Biochemist: The target is the DUF3828 domain-containing protein from Pragia fontium.

Target sequence: MPYLKWVGCFCLLMISGHAFAAQSSGPEAFLAEIYNSYREGTEPVRYSETGNKQIISERFMLAVNEDQELAEGEVGFFDYDPICQCQDWETMNIDDIKVISLNDGEAIGIVHYSLWKSGTPKQSQSFKLILQNKRWYIADIITEDGSLLNALEESNRKGKQQLTQP

Starting binder: NSLSSSEQFKQTLDAIFDLYDAIQKGEIEGSPEEFRERIAELKELAESYPALADFVNHIIDALKAKLAEVLAELGLDSSGVLA

All structures and binding effects here are computed rather than measured. What does D14Y+L52F+F55W do to the binder?

Structural biologist: It is predicted to bind far worse, in a different pose. Binder Tyr14 loses the hydrogen bond Asp14 made to target His112, Phe52 reaches target Glu144, and Trp55 leaves target Ile100 for Phe127, Lys128 and Ile142. The larger rings may not fit the original arrangement. The starting design remains the incumbent, the best so far.

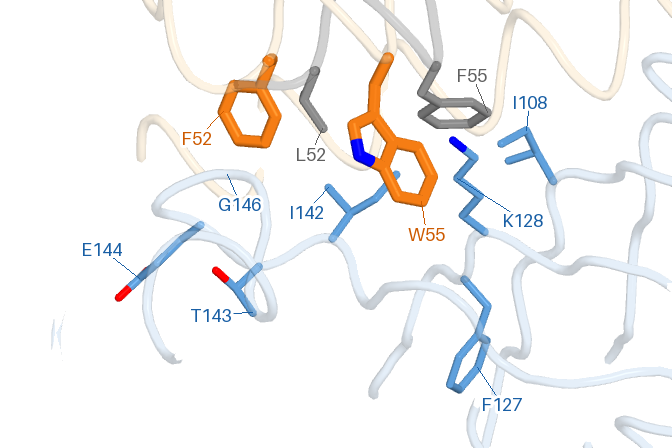
F55W and L52F near target Ile108, Phe127, Lys128 and Ile142, with old side chains gray, new ones orange and target residues blue. The close-ups each come from a single predicted structure, whose polar contacts are dashed; the description keeps to bonds found in a majority of the models.

Biochemist: What about A15G+E34D+E37A?

Structural biologist: Predicted affinity increases, and this becomes the incumbent on which further substitutions are made. None of these positions touches the target steadily before or after, so contacts don't explain the gain.

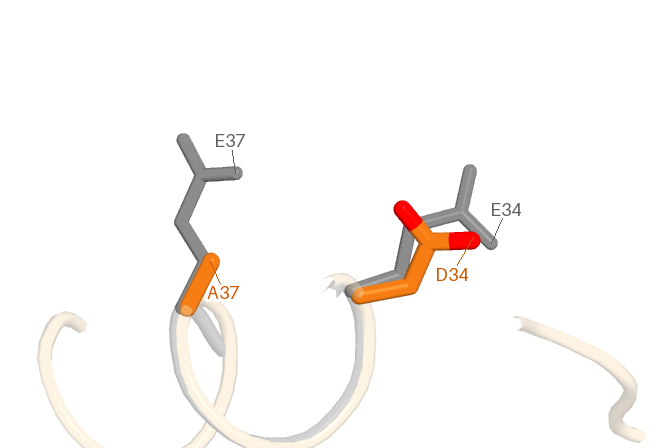
E34D and E37A, with no target residue close enough to show.

Biochemist: And L3M+L52F+F55K?

Structural biologist: That is predicted to be severely damaging, and the model finds no reliable placement. Binder Leu52 had rested on target Ile142, and Phe55 on Ile100 and Ile108. A charged lysine plausibly suits those greasy side chains poorly, but the new contacts are unknown.

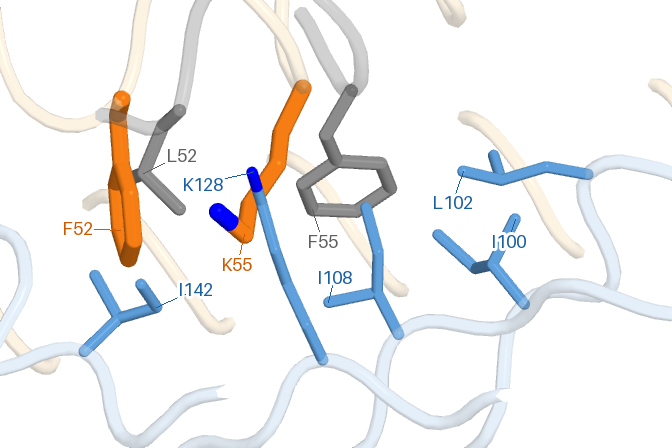
F55K and L52F near target Ile100, Ile108 and Ile142.

Biochemist: How does L3S+G15A+I16A fare?

Structural biologist: It is predicted to be tolerated, with no gain, so the incumbent stays. These positions make no steady target contact either way, although the binder shifts and its Phe17 loses target Val99.

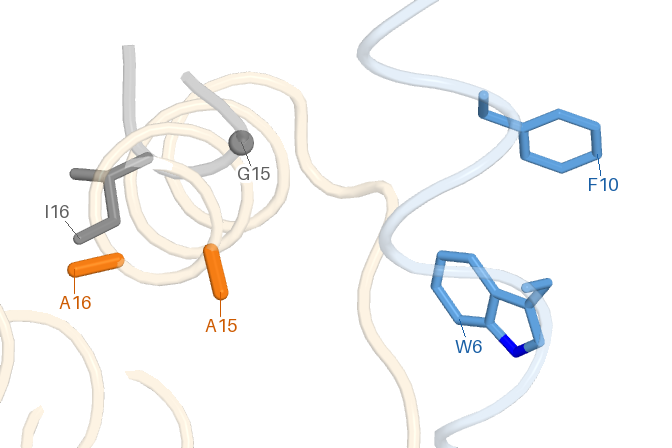
I16A and G15A near target Trp6 and Phe10.

Biochemist: What happens with K10R+D14L+A22I?

Structural biologist: Predicted affinity decreases sharply. The pose shifts, and binder Arg10 hydrogen-bonds to target His112, where Lys10 only skimmed the surface nearby. Leu14 cannot make the side-chain bond Asp14 had with that histidine, and the arginine may be a poor stand-in.

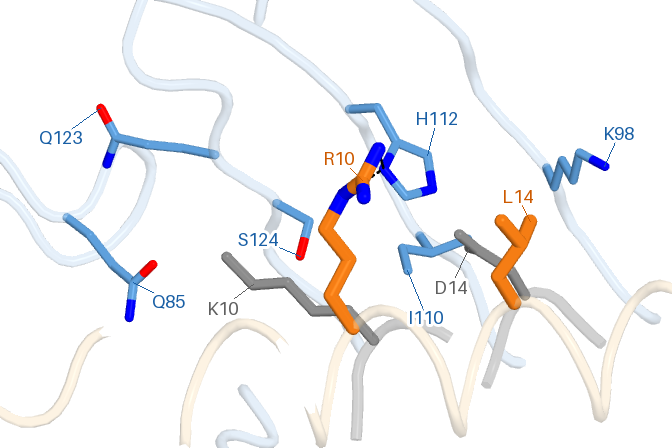
K10R and D14L near target His112 and Ser124.

Biochemist: And L19P+Y20R+A22L?

Structural biologist: This design is predicted to bind much worse, and it docks differently. Binder Tyr20 lay against target Ile100, whereas Arg20 finds no steady partner. Proline may also disrupt the first helix, which carries much of the interface.

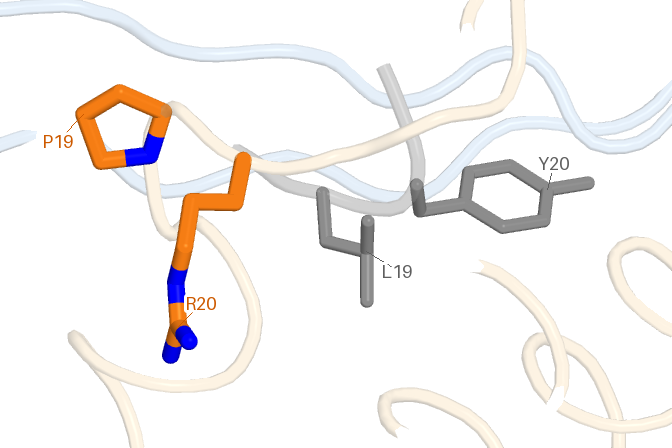
Y20R and L19P, with no target residue close enough to show.

Biochemist: What does N1W+F17D+H58M do?

Structural biologist: Predicted affinity decreases greatly, again in another pose. Binder Phe17 covered target Lys98, Val99, Ile100, Ile108, Gly109 and Ile110; Asp17 keeps only Lys98. A small charged group seems ill suited to this largely hydrophobic strand surface. Binder Met58 still touches target Leu102 but lacks the hydrogen bond from His58 to the Ser101 backbone.

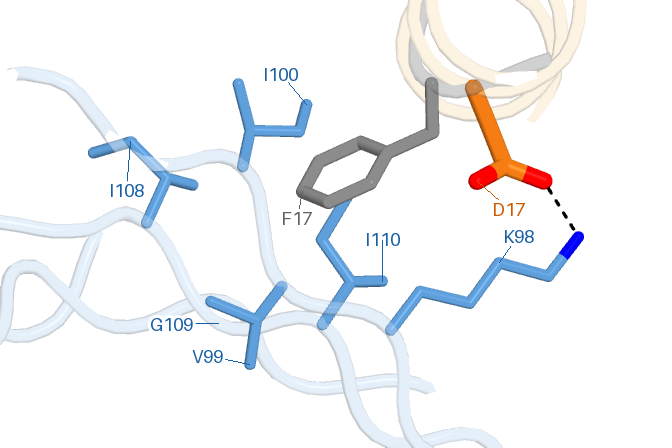
F17D near target Lys98, Ile100, Ile108 and Ile110.

Biochemist: How about L13V+R38V+A46I?

Structural biologist: It is predicted to be advantageous and becomes the incumbent. Binder Val13 keeps the leucine's contact with target Ile110. Val38, unlike the arginine, nestles against Cys9, Leu12 and Leu13 in the target's hydrophobic N-terminal segment, while Ile46 makes no steady contact. The added nonpolar packing may help, even though binder Ala51 loses its backbone hydrogen bond to target Lys128.

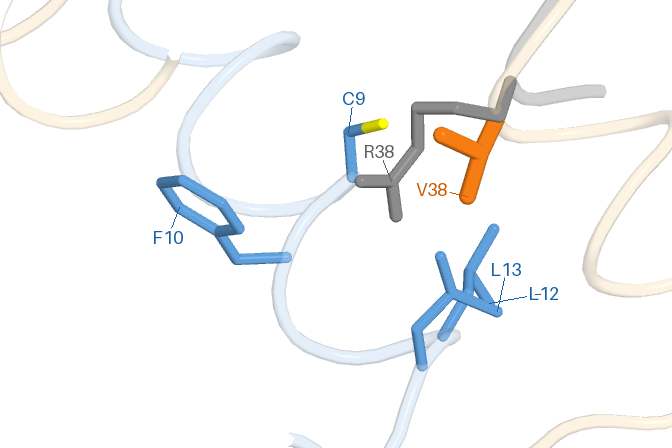
R38V near target Cys9, Leu12 and Leu13.

Biochemist: And F17Y+L45Y+H58R?

Structural biologist: The design is predicted to bind worse. Binder Tyr17 keeps target Lys98, Ile100 and Ile110 but loses Val99, Ile108 and Gly109, perhaps because its hydroxyl is awkward there. Tyr45 gives up the leucine's contact with target Trp6, while Arg58 preserves the histidine's interactions.

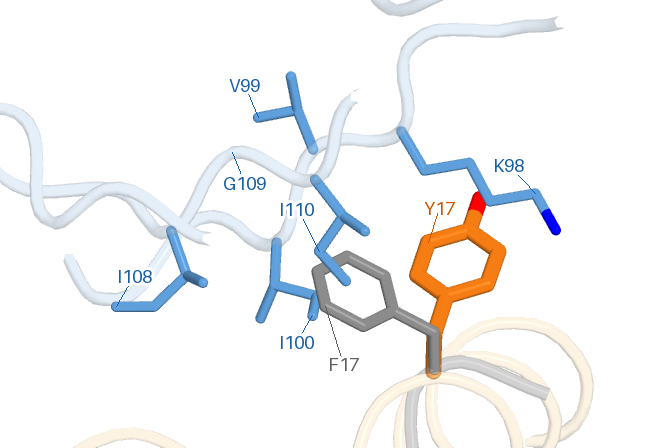
F17Y near target Ile100, Ile108 and Ile110.

Biochemist: What comes of D21V+I28Q+E41W?

Structural biologist: A large decrease in predicted affinity. Binder Glu41 had leaned on target Lys5 and Cys9, while Asp21 and Ile28 grazed His18 and Met14. None of the replacements holds a steady contact, and the shifted binder also loses packing against target Tyr3 and Trp6.

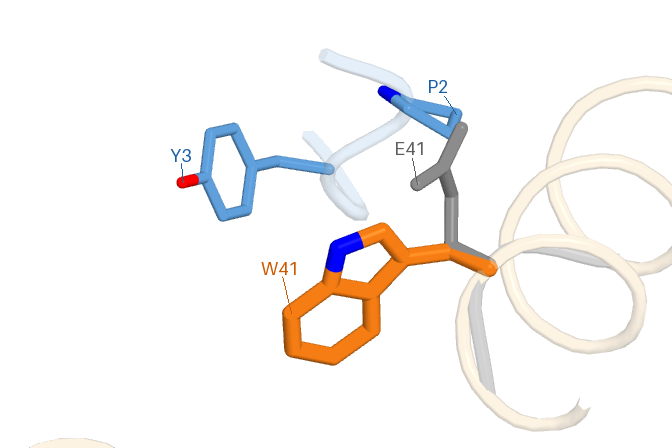
E41W near target Pro2 and Tyr3.

Biochemist: What about K10Q+L52Y+D54Y?

Structural biologist: It is predicted to be strongly damaging. Binder Gln10, Tyr52 and Tyr54 form new hydrogen bonds to target Ser124, Ser126 and Glu106, respectively, but binder Phe9 loses target Ile142, and Phe17 loses Val99. Polar gains may not repay disturbed hydrophobic packing.

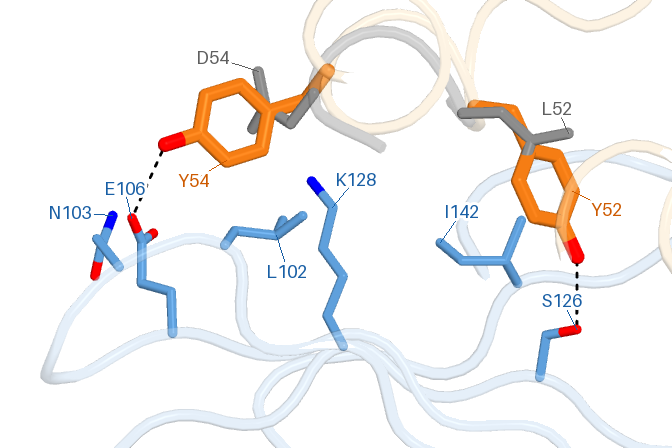
D54Y and L52Y near target Glu106, Ser126 and Ile142.

Biochemist: And L3W+V13Y+E29M?

Structural biologist: That is predicted to bind far worse. Binder Tyr13 retains target Ile110 and extends to Ser126, Trp3 trades target Tyr3 for Tyr80, and Met29 keeps a backbone bond to target Met14. A ring may be too bulky where leucine and valine fit, but the contacts give no clear cause.

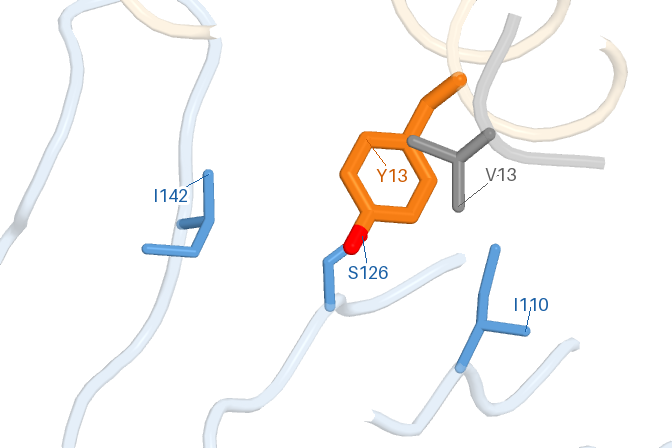
V13Y near target Ile110, Ser126 and Ile142.

Biochemist: How does I16L+D18E+A83N do?

Structural biologist: Predicted affinity increases, making it the incumbent. Yet binder Leu16 drops the isoleucine's contact with target Trp6, Glu18 drops the aspartate's salt bridge to target Lys98, and Asn83 has no steady partner. These changes don't explain the gain, but they suggest that the salt bridge is dispensable.

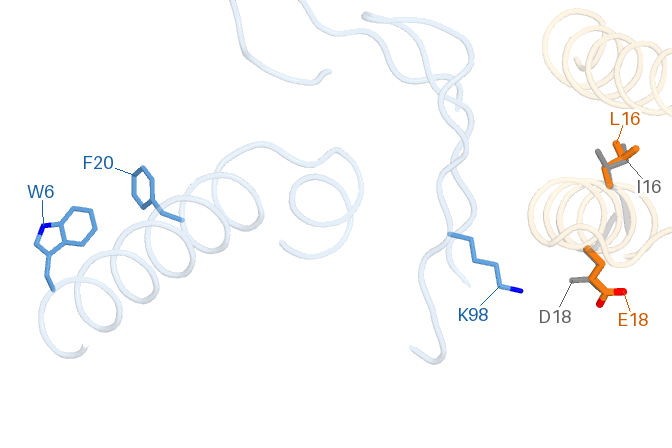
D18E and I16L near target Trp6, Phe20 and Lys98.

Biochemist: What does S6K+K25N+F55L change?

Structural biologist: Predicted affinity is essentially unchanged, so the incumbent stays. Binder Lys6 still touches target Glu144 and adds a hydrogen bond to Gln85, while Asn25 only brushes the target. Leu55 covers target Ile100 and Ile108 as phenylalanine did, suggesting that this spot needs no aromatic ring.

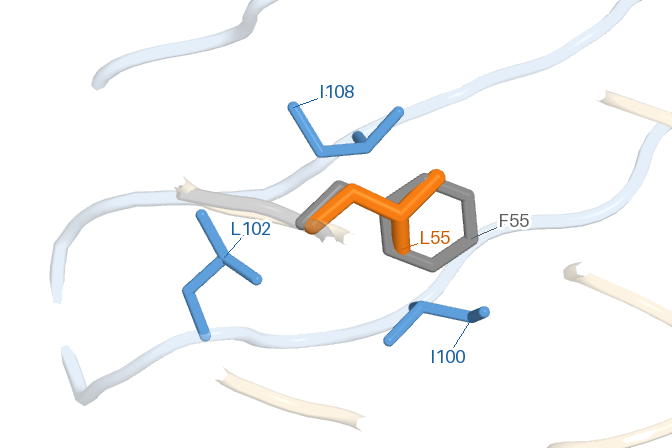
F55L near target Ile100, Leu102 and Ile108.

Biochemist: And K10P+P32E+H58D?

Structural biologist: It is predicted to bind much worse. Binder Asp58 loses the bond to the target's Ser101 backbone and hardly reaches Leu102. Pro10, like the lysine, makes only glancing contact, but may distort the first helix. Position 32 stays clear of the target.

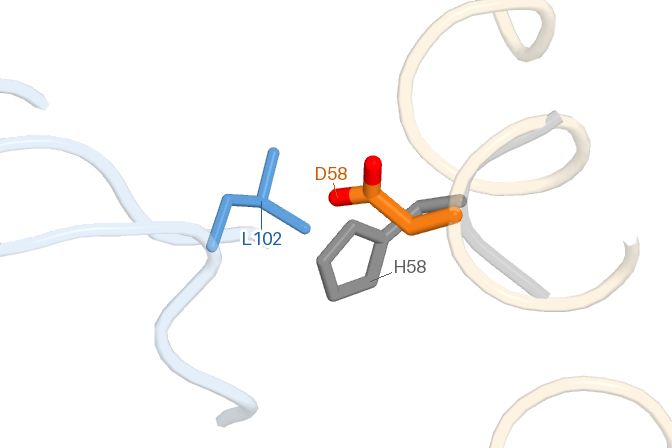
H58D near target Leu102.

Biochemist: What about S6K+K25N+S48K?

Structural biologist: These substitutions are predicted to be tolerated, without displacing the incumbent. Binder Lys6 again bonds to target Gln85, with no evident benefit. Asn25 grazes target Phe20, and position 48 has no steady contact either way.

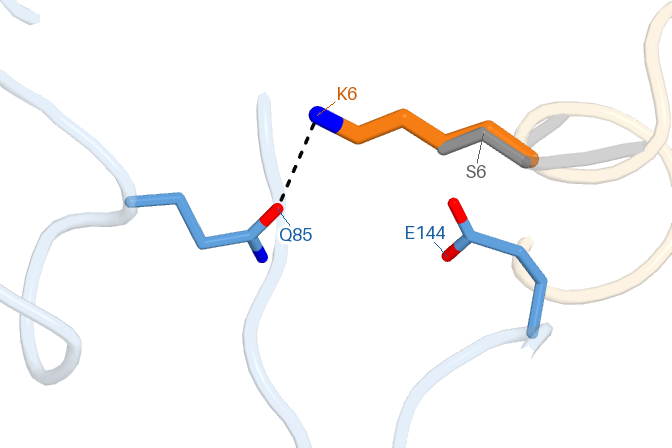
S6K near target Gln85 and Glu144.

Biochemist: Which design is best overall?

Structural biologist: The one combining A15G+E34D+E37A, L13V+R38V+A46I and I16L+D18E+A83N. It is predicted to bind far better than the start, with a confidently modelled interface.

Final binder: NSLSSSEQFKQTVDGLFELYDAIQKGEIEGSPEDFRAVIAELKELIESYPALADFVNHIIDALKAKLAEVLAELGLDSSGVLN

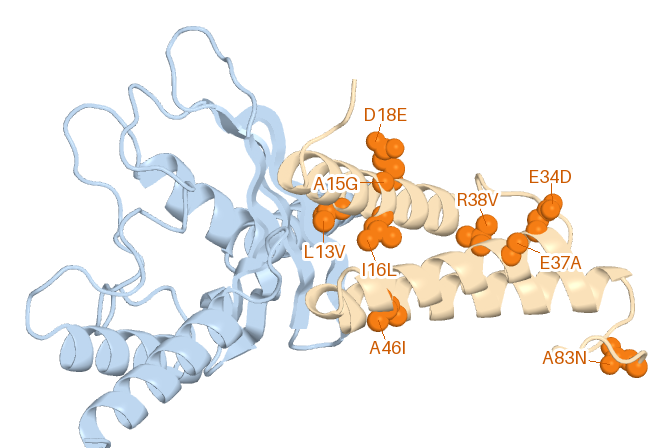
The final complex, with the target pale blue, the binder pale orange and side chains that differ from the start as orange spheres.

Biochemist: So what does this target want from a binder?

Structural biologist: The predictions favor hydrophobic coverage of its strands by the binder's first and third helices. Binder Phe17 spreads across target Ile100, Ile108 and Ile110, with Tyr20 also on Ile100. Position 55 takes phenylalanine or leucine beside target Ile100 and Ile108, while binder Phe9, Ala51 and Leu52 gather around target Ile142.

Around that core, they favor keeping polar partners: binder Asp14 for target His112, and His58 for the Ser101 backbone. Binder Asp54 also ends up in a salt bridge with target Lys128. The N-terminal target contacts are absent from the final interface, so they are a doubtful foundation.

They disfavor designs with aromatic rings at binder positions 13 or 52, polar groups at 17, tryptophan or lysine at 55, replacements for Lys10, or prolines in the first helix. Substitutions always came in groups, so these preferences are inferences, and the predicted gains came with the main hydrophobic anchors left intact.